The target was an MMB_0454 family protein from Mycoplasmatota, possibly just one domain of it.

Target sequence: MYYIVRNHSANQAYGVHVNVFKQQIDHLLSKYEYLEVEGSSDVQVTENNNNVKVKVTFRINGNHNVSSVVKELYNGIENIVKLLITSKPENIQLNILN

Starting nanobody, numbered sequentially: QVQLQESGGGLVQAGGSLRLSCAGSGRTDSIGLMAWFRQAPGKEREFVSSIGRSGSDIVYRDSVKGRFTIARDNAANAVYLQMNSLKPEDTAVYYCAALDDDEYKIYWGQGTQVTVSS

In silico complex, binder last:
């Protein structure tokens, strides 16, 4: 179980449990029944403990617009992170398998 | 599609207590994570506390931990912030926020002023 301890800027000092990010991101992914997610979302705390990197690996089943799916997932993950730590994630990696 | 309305702010002396409420209306069945933020004059908006859909996964800003308690009533589509042992540095406009699980959008309330006098 991972904790994020934030010294964001001089005016922002709080922690967010890594499980909070994972739960919200995994919930987002579950809304797409045509996604076959490999494992669960991977949320890593950055070196300075002030942000996160998100990696999701999945397969798209059926005939779906990949660009639309990617855009929706990027926006959803970005909004989750912004709500929790008031910053965009340092990185979002979406790995689409064949 | 979701509207949030804060209430319960006011003027209180240091050491006092206030209870903030945030009522949700509109398409509230899709609301997942809910949170409180605050913004003091001339400062950036900062996270205070959050609570997950089930009422679990509670997070607090370190400076309010032990003094503030977040709670959620899904039947009332409401979130609450009990603020005890208030300090002048808690003076801010407090905003309610909610994450829509269907469209993955963030909704904000208009804010309620909390002023803590020494």

All structures and binding effects here were computed with a model, not measured.

The first step was Ser50Ala+Tyr104Arg. In CDR2, Ser50 only grazed target Leu84. In CDR3, Tyr104 lay against target Leu28 and Gly76, hydrogen-bonded to the Leu28 backbone, and used its own backbone to bond to target Asn79. Taken together, the edits appeared to disfavor predicted binding and were dropped. The model could not place the variant reliably. Losing the well-connected tyrosine was the likelier cause, though the edits were not separated.

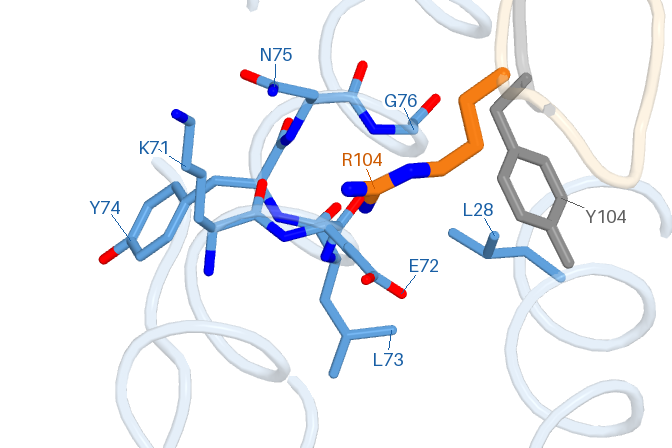
Tyr104Arg overlaid on the earlier pose near target Leu28, Glu72 and Gly76, with the old side chain gray, the new one orange and target residues blue. Dashes in these pictures mark polar contacts in a single prediction; the discussion ignores those that don't recur across predictions.

Tyr104Val then changed that same tyrosine alone. It probably impaired binding, going by the model, so the starting sequence remained the working design. Again no dependable pose emerged. Valine is short, branched and without a polar tip, so it presumably could neither fill the site nor hydrogen-bond through its side chain.

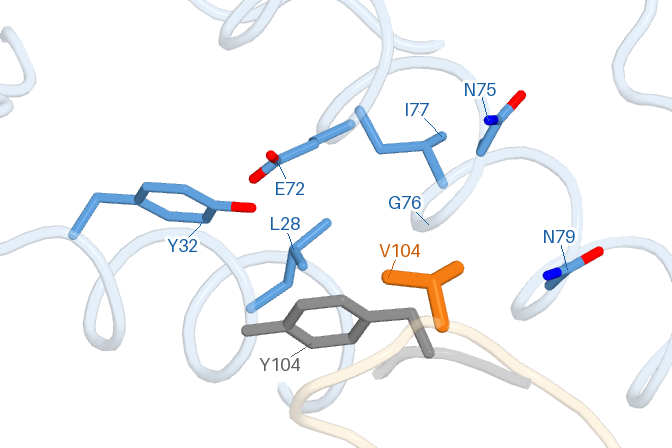
Tyr104Val superimposed on the earlier pose, with target Leu28, Gly76 and Asn79.

Next came Leu33Thr in CDR1, where the leucine rested on target Gln24, Leu83 and Leu84. The predicted outcome was a loss of affinity, and the edit was discarded. The binding pose was uncertain, but a hydroxyl group may have been a poor neighbor for the target's leucines.

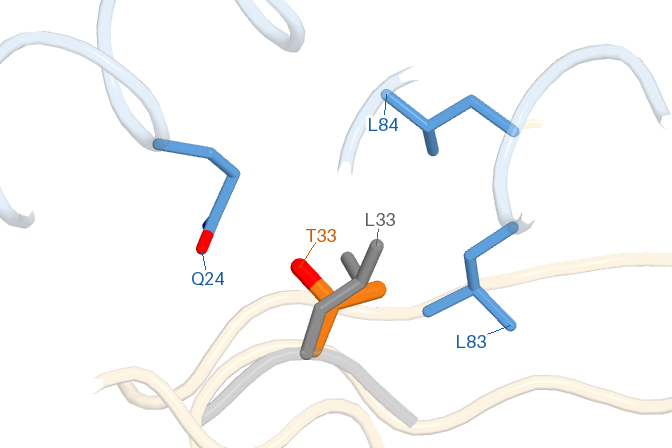
Leu33Thr placed on the earlier pose beside target Gln24, Leu83 and Leu84.

Asp101Tyr+Lys105Glu changed two CDR3 residues. Asp101 sat against target His27 and hydrogen-bonded to it, while Lys105 only brushed target Asn79. The pair greatly strengthened modelled binding and became the working design. Tyr101 stayed on His27 and bonded to target Gln24, and Glu105 bonded to target Asn75. Binder Asp57 gained contact with target Val20, and binder Asp102 traded its salt bridge to target Lys31 for a backbone hydrogen bond. The ring's broad surface and the new bond at 105 could both have helped.

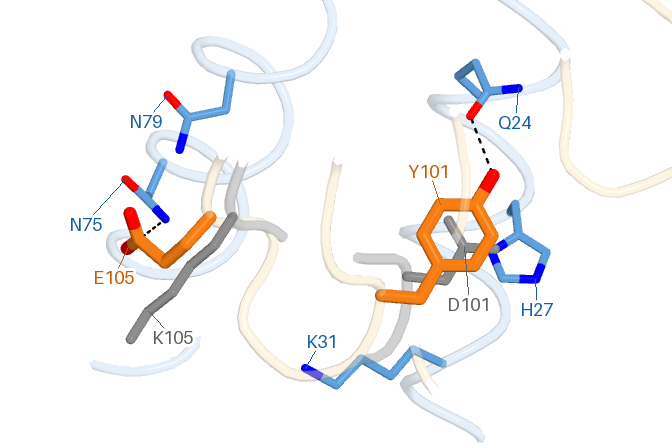
Asp101Tyr+Lys105Glu with target Gln24, His27, Lys31, Asn75 and Asn79.

Gly52Asp+Tyr101Asp altered a CDR2 glycine that just reached target Gln24 and took the new ring off target His27. Checked in silico, it looked like a major downgrade and was not kept. No trustworthy pose came out. Losing the ring may have hurt, as may forcing a charged side chain into a glycine's space.

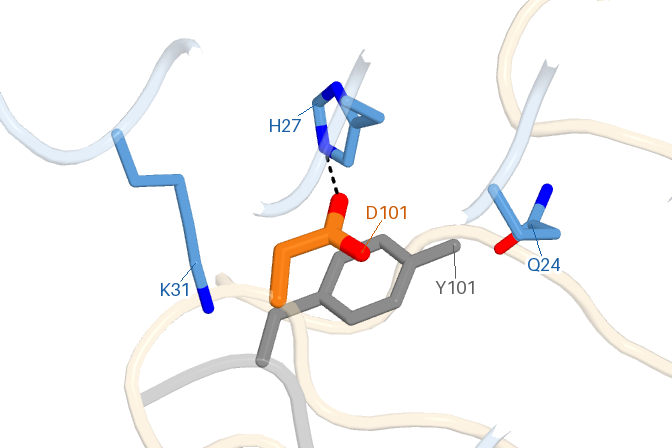
Tyr101Asp with target Gln24, His27 and Lys31.

The next step was Tyr104Asn. In the working design, this tyrosine touched target Leu28, Gly76 and Ile80 and made hydrogen bonds to His27, Asn79 and the Leu28 backbone. Compared with that design, the variant showed a predicted gain in affinity, and it was carried forward. The Asn104 side chain bonded to target Tyr32 and the Glu72 backbone, while its own backbone bonded to target Asn75 and Asn79. Binder Tyr101 took up contact with Leu28, binder Arg53 settled on His27, and binder Asp57 bonded to target Gln24. A compact amide apparently suited this site, offering hydrogen bonds that valine could not while leaving room for Tyr101.

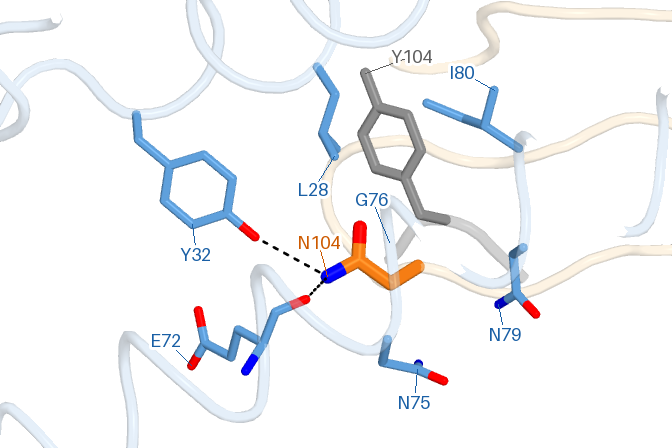
Tyr104Asn among target Leu28, Tyr32, Glu72, Asn75 and Asn79.

Ser56Thr added a methyl group to a CDR2 residue that skimmed target Gln23. Taken on its own, it appeared binding-neutral in the model, and serine stayed. Threonine made the same slight contact, which suggested that this position lay at the rim.

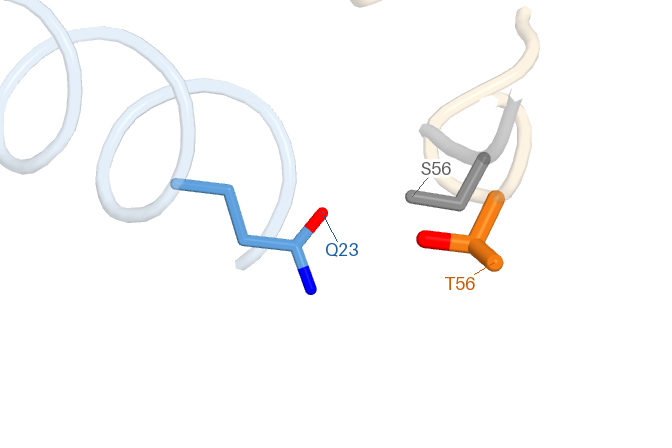
Ser56Thr beside target Gln23.

Leu33Pro+Arg53Lys+Glu103Asp touched all three CDRs. Leu33 still met target Gln24, Leu83 and Leu84, Arg53 leaned on target His27, and Glu103 had no lasting partner. The model suggested that the trio probably improved binding, and it became the working design. Pro33 kept only Gln24, Lys53 stayed on His27, and Asp103 lightly touched target Asn75. Binder Tyr101 reached target Lys31 and binder Glu105 regained its bond to Asn75, but several contacts vanished, including that of binder Leu99 with target Ile80. The contacts did not readily explain the gain. Proline might have stiffened CDR1, but no edit could be credited alone.

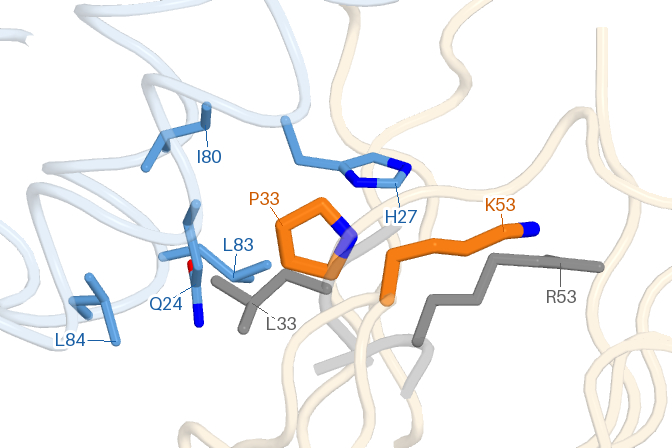
Leu33Pro+Arg53Lys with target Gln24, His27, Ile80, Leu83 and Leu84.

In Asp29Gly+Asp57Arg, CDR1's Asp29 had only a glancing contact with target Lys31, whereas CDR2's Asp57 lay against target Val20 and Gln23 and bonded to Gln24. The prediction was a large loss of affinity, so both aspartates stayed. The variant had no convincing pose. Replacing the short acid at 57 with a long cation seemed the likelier problem, although glycine could also have loosened CDR1.

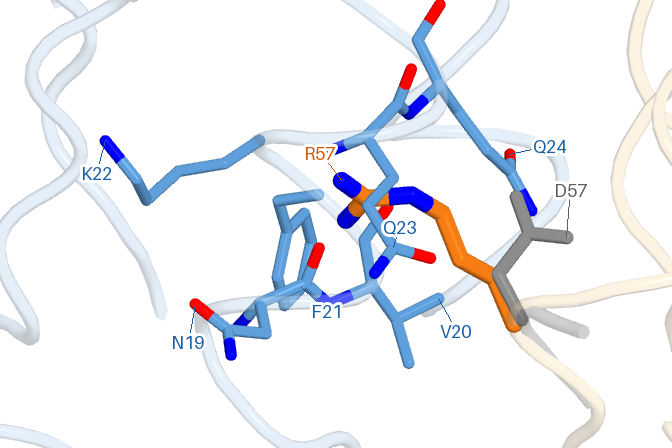
Asp57Arg overlaid on the earlier pose near target Val20, Gln23 and Gln24.

Lys53Arg restored the original residue against target His27. It left computed binding essentially unchanged, and lysine was retained. Arginine made the same contact, and a few others appeared, including a bond from binder Tyr101 to His27. Either long, basic side chain seemed to serve, so the earlier trio's gain probably came from position 33, position 103 or both.

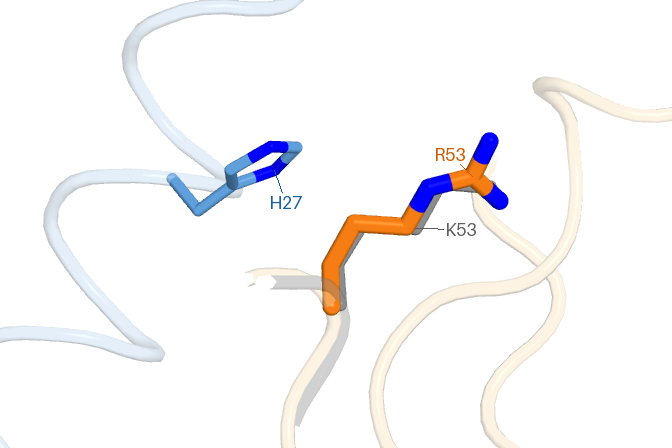
Lys53Arg against target His27.

Pro33Leu+Lys53Gln replaced the proline on target Gln24 and the lysine on target His27. In silico this looked like a downgrade, and it was set aside. Leu33 reached target Ile80, Leu83 and Leu84 as well as Gln24, but Gln53 made only faint contact. Binder Ala35 lost target Leu83, and binder Leu99 shifted from target Asn79 to Ile80. The extra hydrophobic contact evidently did not make up for losing the proline, the hold on His27, or both.

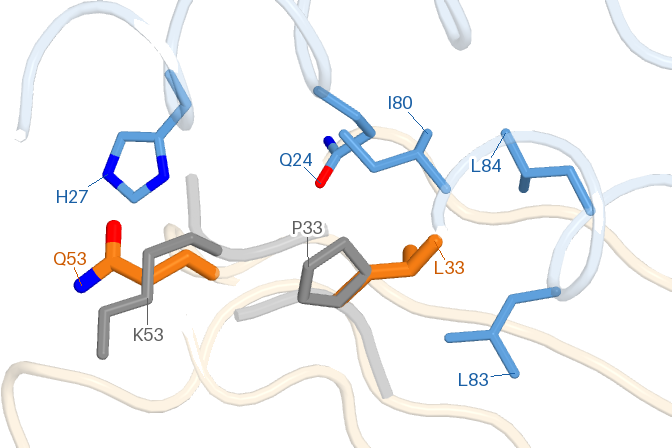
Pro33Leu+Lys53Gln with target Gln24, His27, Ile80, Leu83 and Leu84.

Asn104Trp put a large ring in place of the residue bonded to target Tyr32, Glu72, Asn75 and Asn79. Relative to the working design, the variant showed a steep predicted loss of affinity and was rejected. Trp104 lay against target His27, Leu28 and Ile80, keeping only the Asn79 bond. In CDR2, Lys53, Asp57 and Val59 each lost a target contact. Tyrosine had been workable here, but the bulkier indole probably disturbed the wider fit while giving up asparagine's polar network.

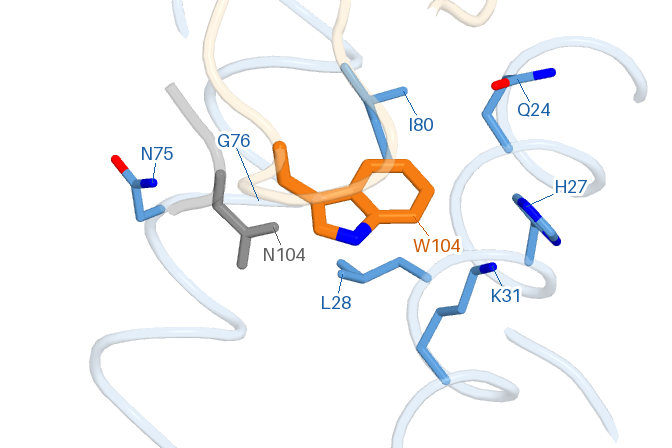
Asn104Trp with target His27, Leu28, Asn75, Gly76 and Ile80.

Asp103Arg+Ile106Asp changed a residue barely in reach of target Asn75 and a CDR3 isoleucine seated on target Asn79 and Leu83. Together they appeared to disfavor modelled binding strongly, and neither was kept. The model found no reliable pose. A carboxylate against Leu83 would be costly to strip of water, though the charge reversal at 103 may have contributed.

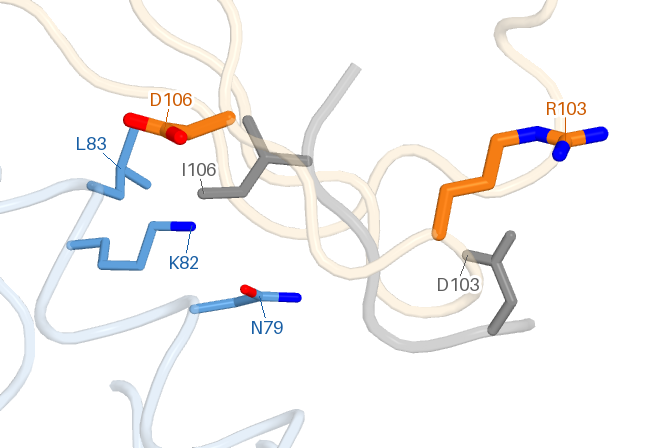
Ile106Asp+Asp103Arg with target Asn79, Lys82 and Leu83.

Pro33Phe+Ser56Asn+Asp103Gln replaced the proline on target Gln24 and two residues that skimmed target Gln23 and Asn75, respectively. By the model's estimate it probably impaired binding severely, so the working design stood. With the pose unresolved, crowding by phenylalanine was a plausible but unproven cause.

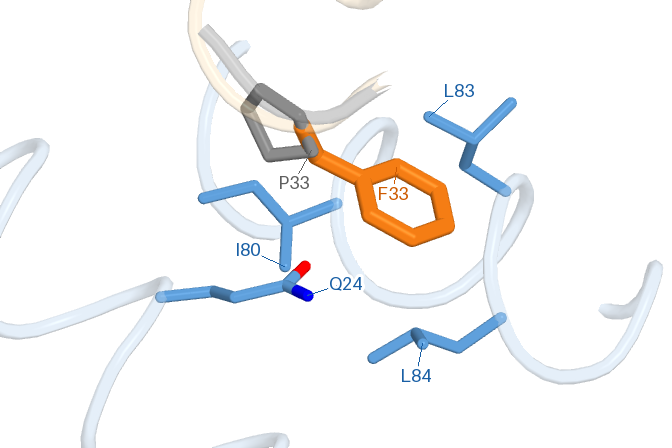
Pro33Phe set onto the earlier pose near target Gln24, Ile80, Leu83 and Leu84.

Ile106His changed only the isoleucine on target Asn79 and Leu83. The predicted result was a large drop in affinity, and isoleucine stayed. His106 kept both contacts, added target Lys82 and bonded to the Asn79 backbone, so the contacts alone did not explain the drop. As with aspartate, a polar group may have been a poor cover for Leu83.

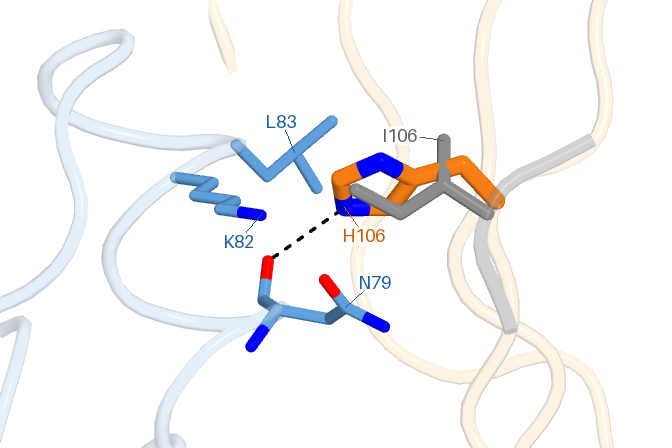
Ile106His with target Asn79, Lys82 and Leu83.

Ser54Leu enlarged a CDR2 residue at the fringe of target Gln23. It left predicted binding about where it was and was not adopted. Leu54 reached target His27, while binder Asp57 switched its hydrogen bond from target Gln24 to Gln23. The added contact may have been too peripheral to matter.

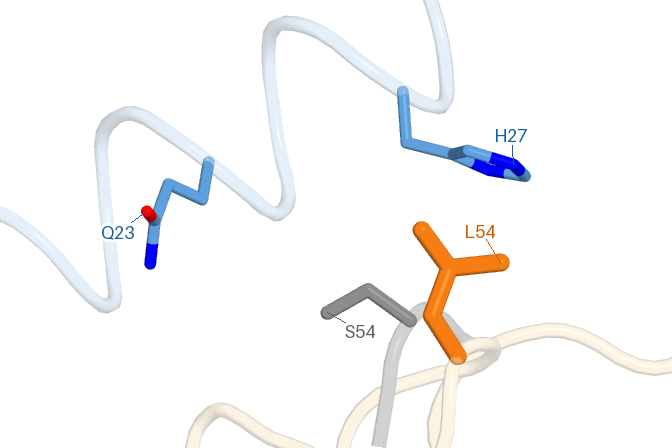
Ser54Leu near target Gln23 and His27.

Ser54His+Val59Ile+Asp103Leu combined edits at two lightly engaged positions, near target Gln23 and Asn75, with one at CDR2's Val59, which nestled against target Tyr14, Val16 and Val20. In the calculation it looked like a big downgrade, and it was dropped. His54 just grazed target His27, Ile59 lost Val20, Leu103 had no stable contact, and binder Glu105 lost its bond to Asn75. Isoleucine might have fitted the hydrophobic patch less well, or leucine might have unsettled CDR3.

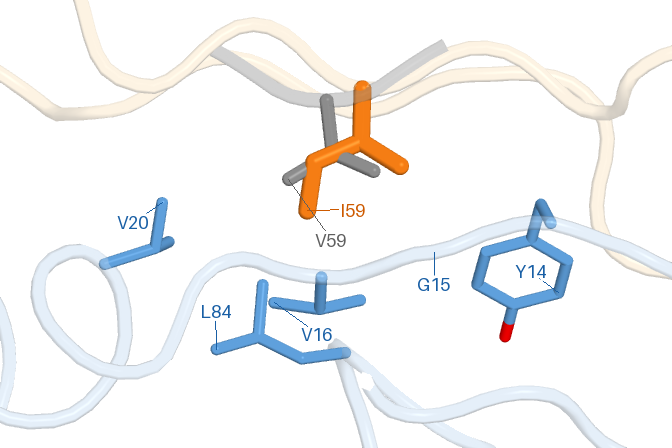
Val59Ile with target Tyr14, Val16, Val20 and Leu84.

Ala35Phe+Asp57Ser+Asn104Arg altered CDR1's Ala35 on target Leu83, Asp57 on target Val20, Gln23 and Gln24, and the hydrogen-bonding Asn104. Against the working design, this variant showed a large computed loss of affinity and was not kept. No credible pose was found. Crowding at 35 and lost hydrogen bonds at 57 and 104 were all possible causes.

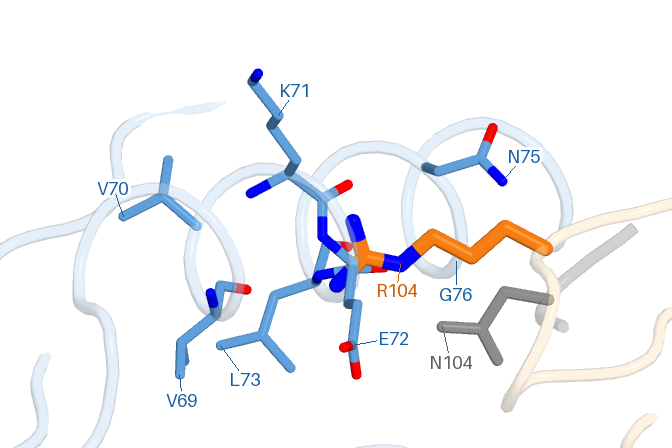
Asn104Arg superimposed on the earlier pose near target Glu72, Asn75 and Gly76.

The best design overall carried Leu33Pro+Arg53Lys+Asp101Tyr+Glu103Asp+Tyr104Asn+Lys105Glu. It had a confidently modelled interface and was predicted to bind far better than the start.

Final sequence: QVQLQESGGGLVQAGGSLRLSCAGSGRTDSIGPMAWFRQAPGKEREFVSSIGKSGSDIVYRDSVKGRFTIARDNAANAVYLQMNSLKPEDTAVYYCAALDYDDNEIYWGQGTQVTVSS

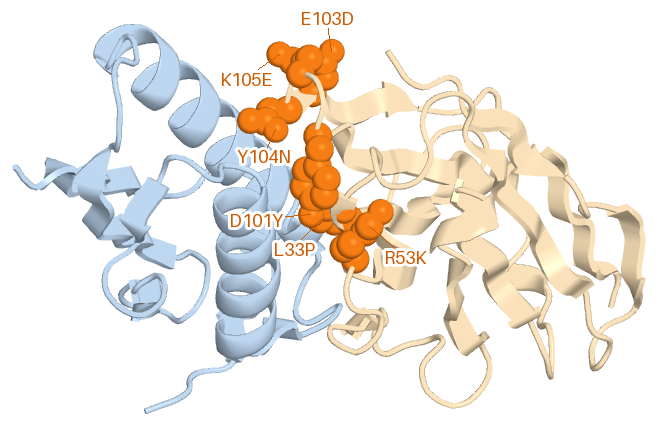
The whole final complex, with the target pale blue, the binder pale orange and the side chains that differ from the start as orange spheres.

The predictions favored a binder whose CDR3 matched each part of the target's helical face. The clearest single-edit evidence was for a compact amide at 104, bonding to target Tyr32, Glu72, Asn75 and Asn79, and a nonpolar isoleucine at 106 over target Leu83. Tyr101 across target His27, Leu28 and Lys31, and Glu105 bonded to target Asn75, were favored as a pair.

Outside CDR3, the favored design had Pro33 on target Gln24, lysine or arginine at 53 on target His27, and Asp57 bonded to Gln24, though the support for Pro33 and Asp57 came from combined edits. Binder Ala35 and framework Phe37 covered target Leu83, while framework Phe47 met target Tyr14 and binder Val59 lay on Tyr14, Val16 and Val20. Positions 54 and 56 tolerated the single edits tried.

The predictions argued against valine or tryptophan at 104, histidine at 106 and threonine at 33. Arginine at 57 or 104, aspartate at 106 and phenylalanine at 33 or 35 appeared only in unfavorable combinations, making them suspect rather than individually ruled out. Extra contacts often brought no predicted gain, and the model seemed to favor side chains whose size and polarity fitted the site.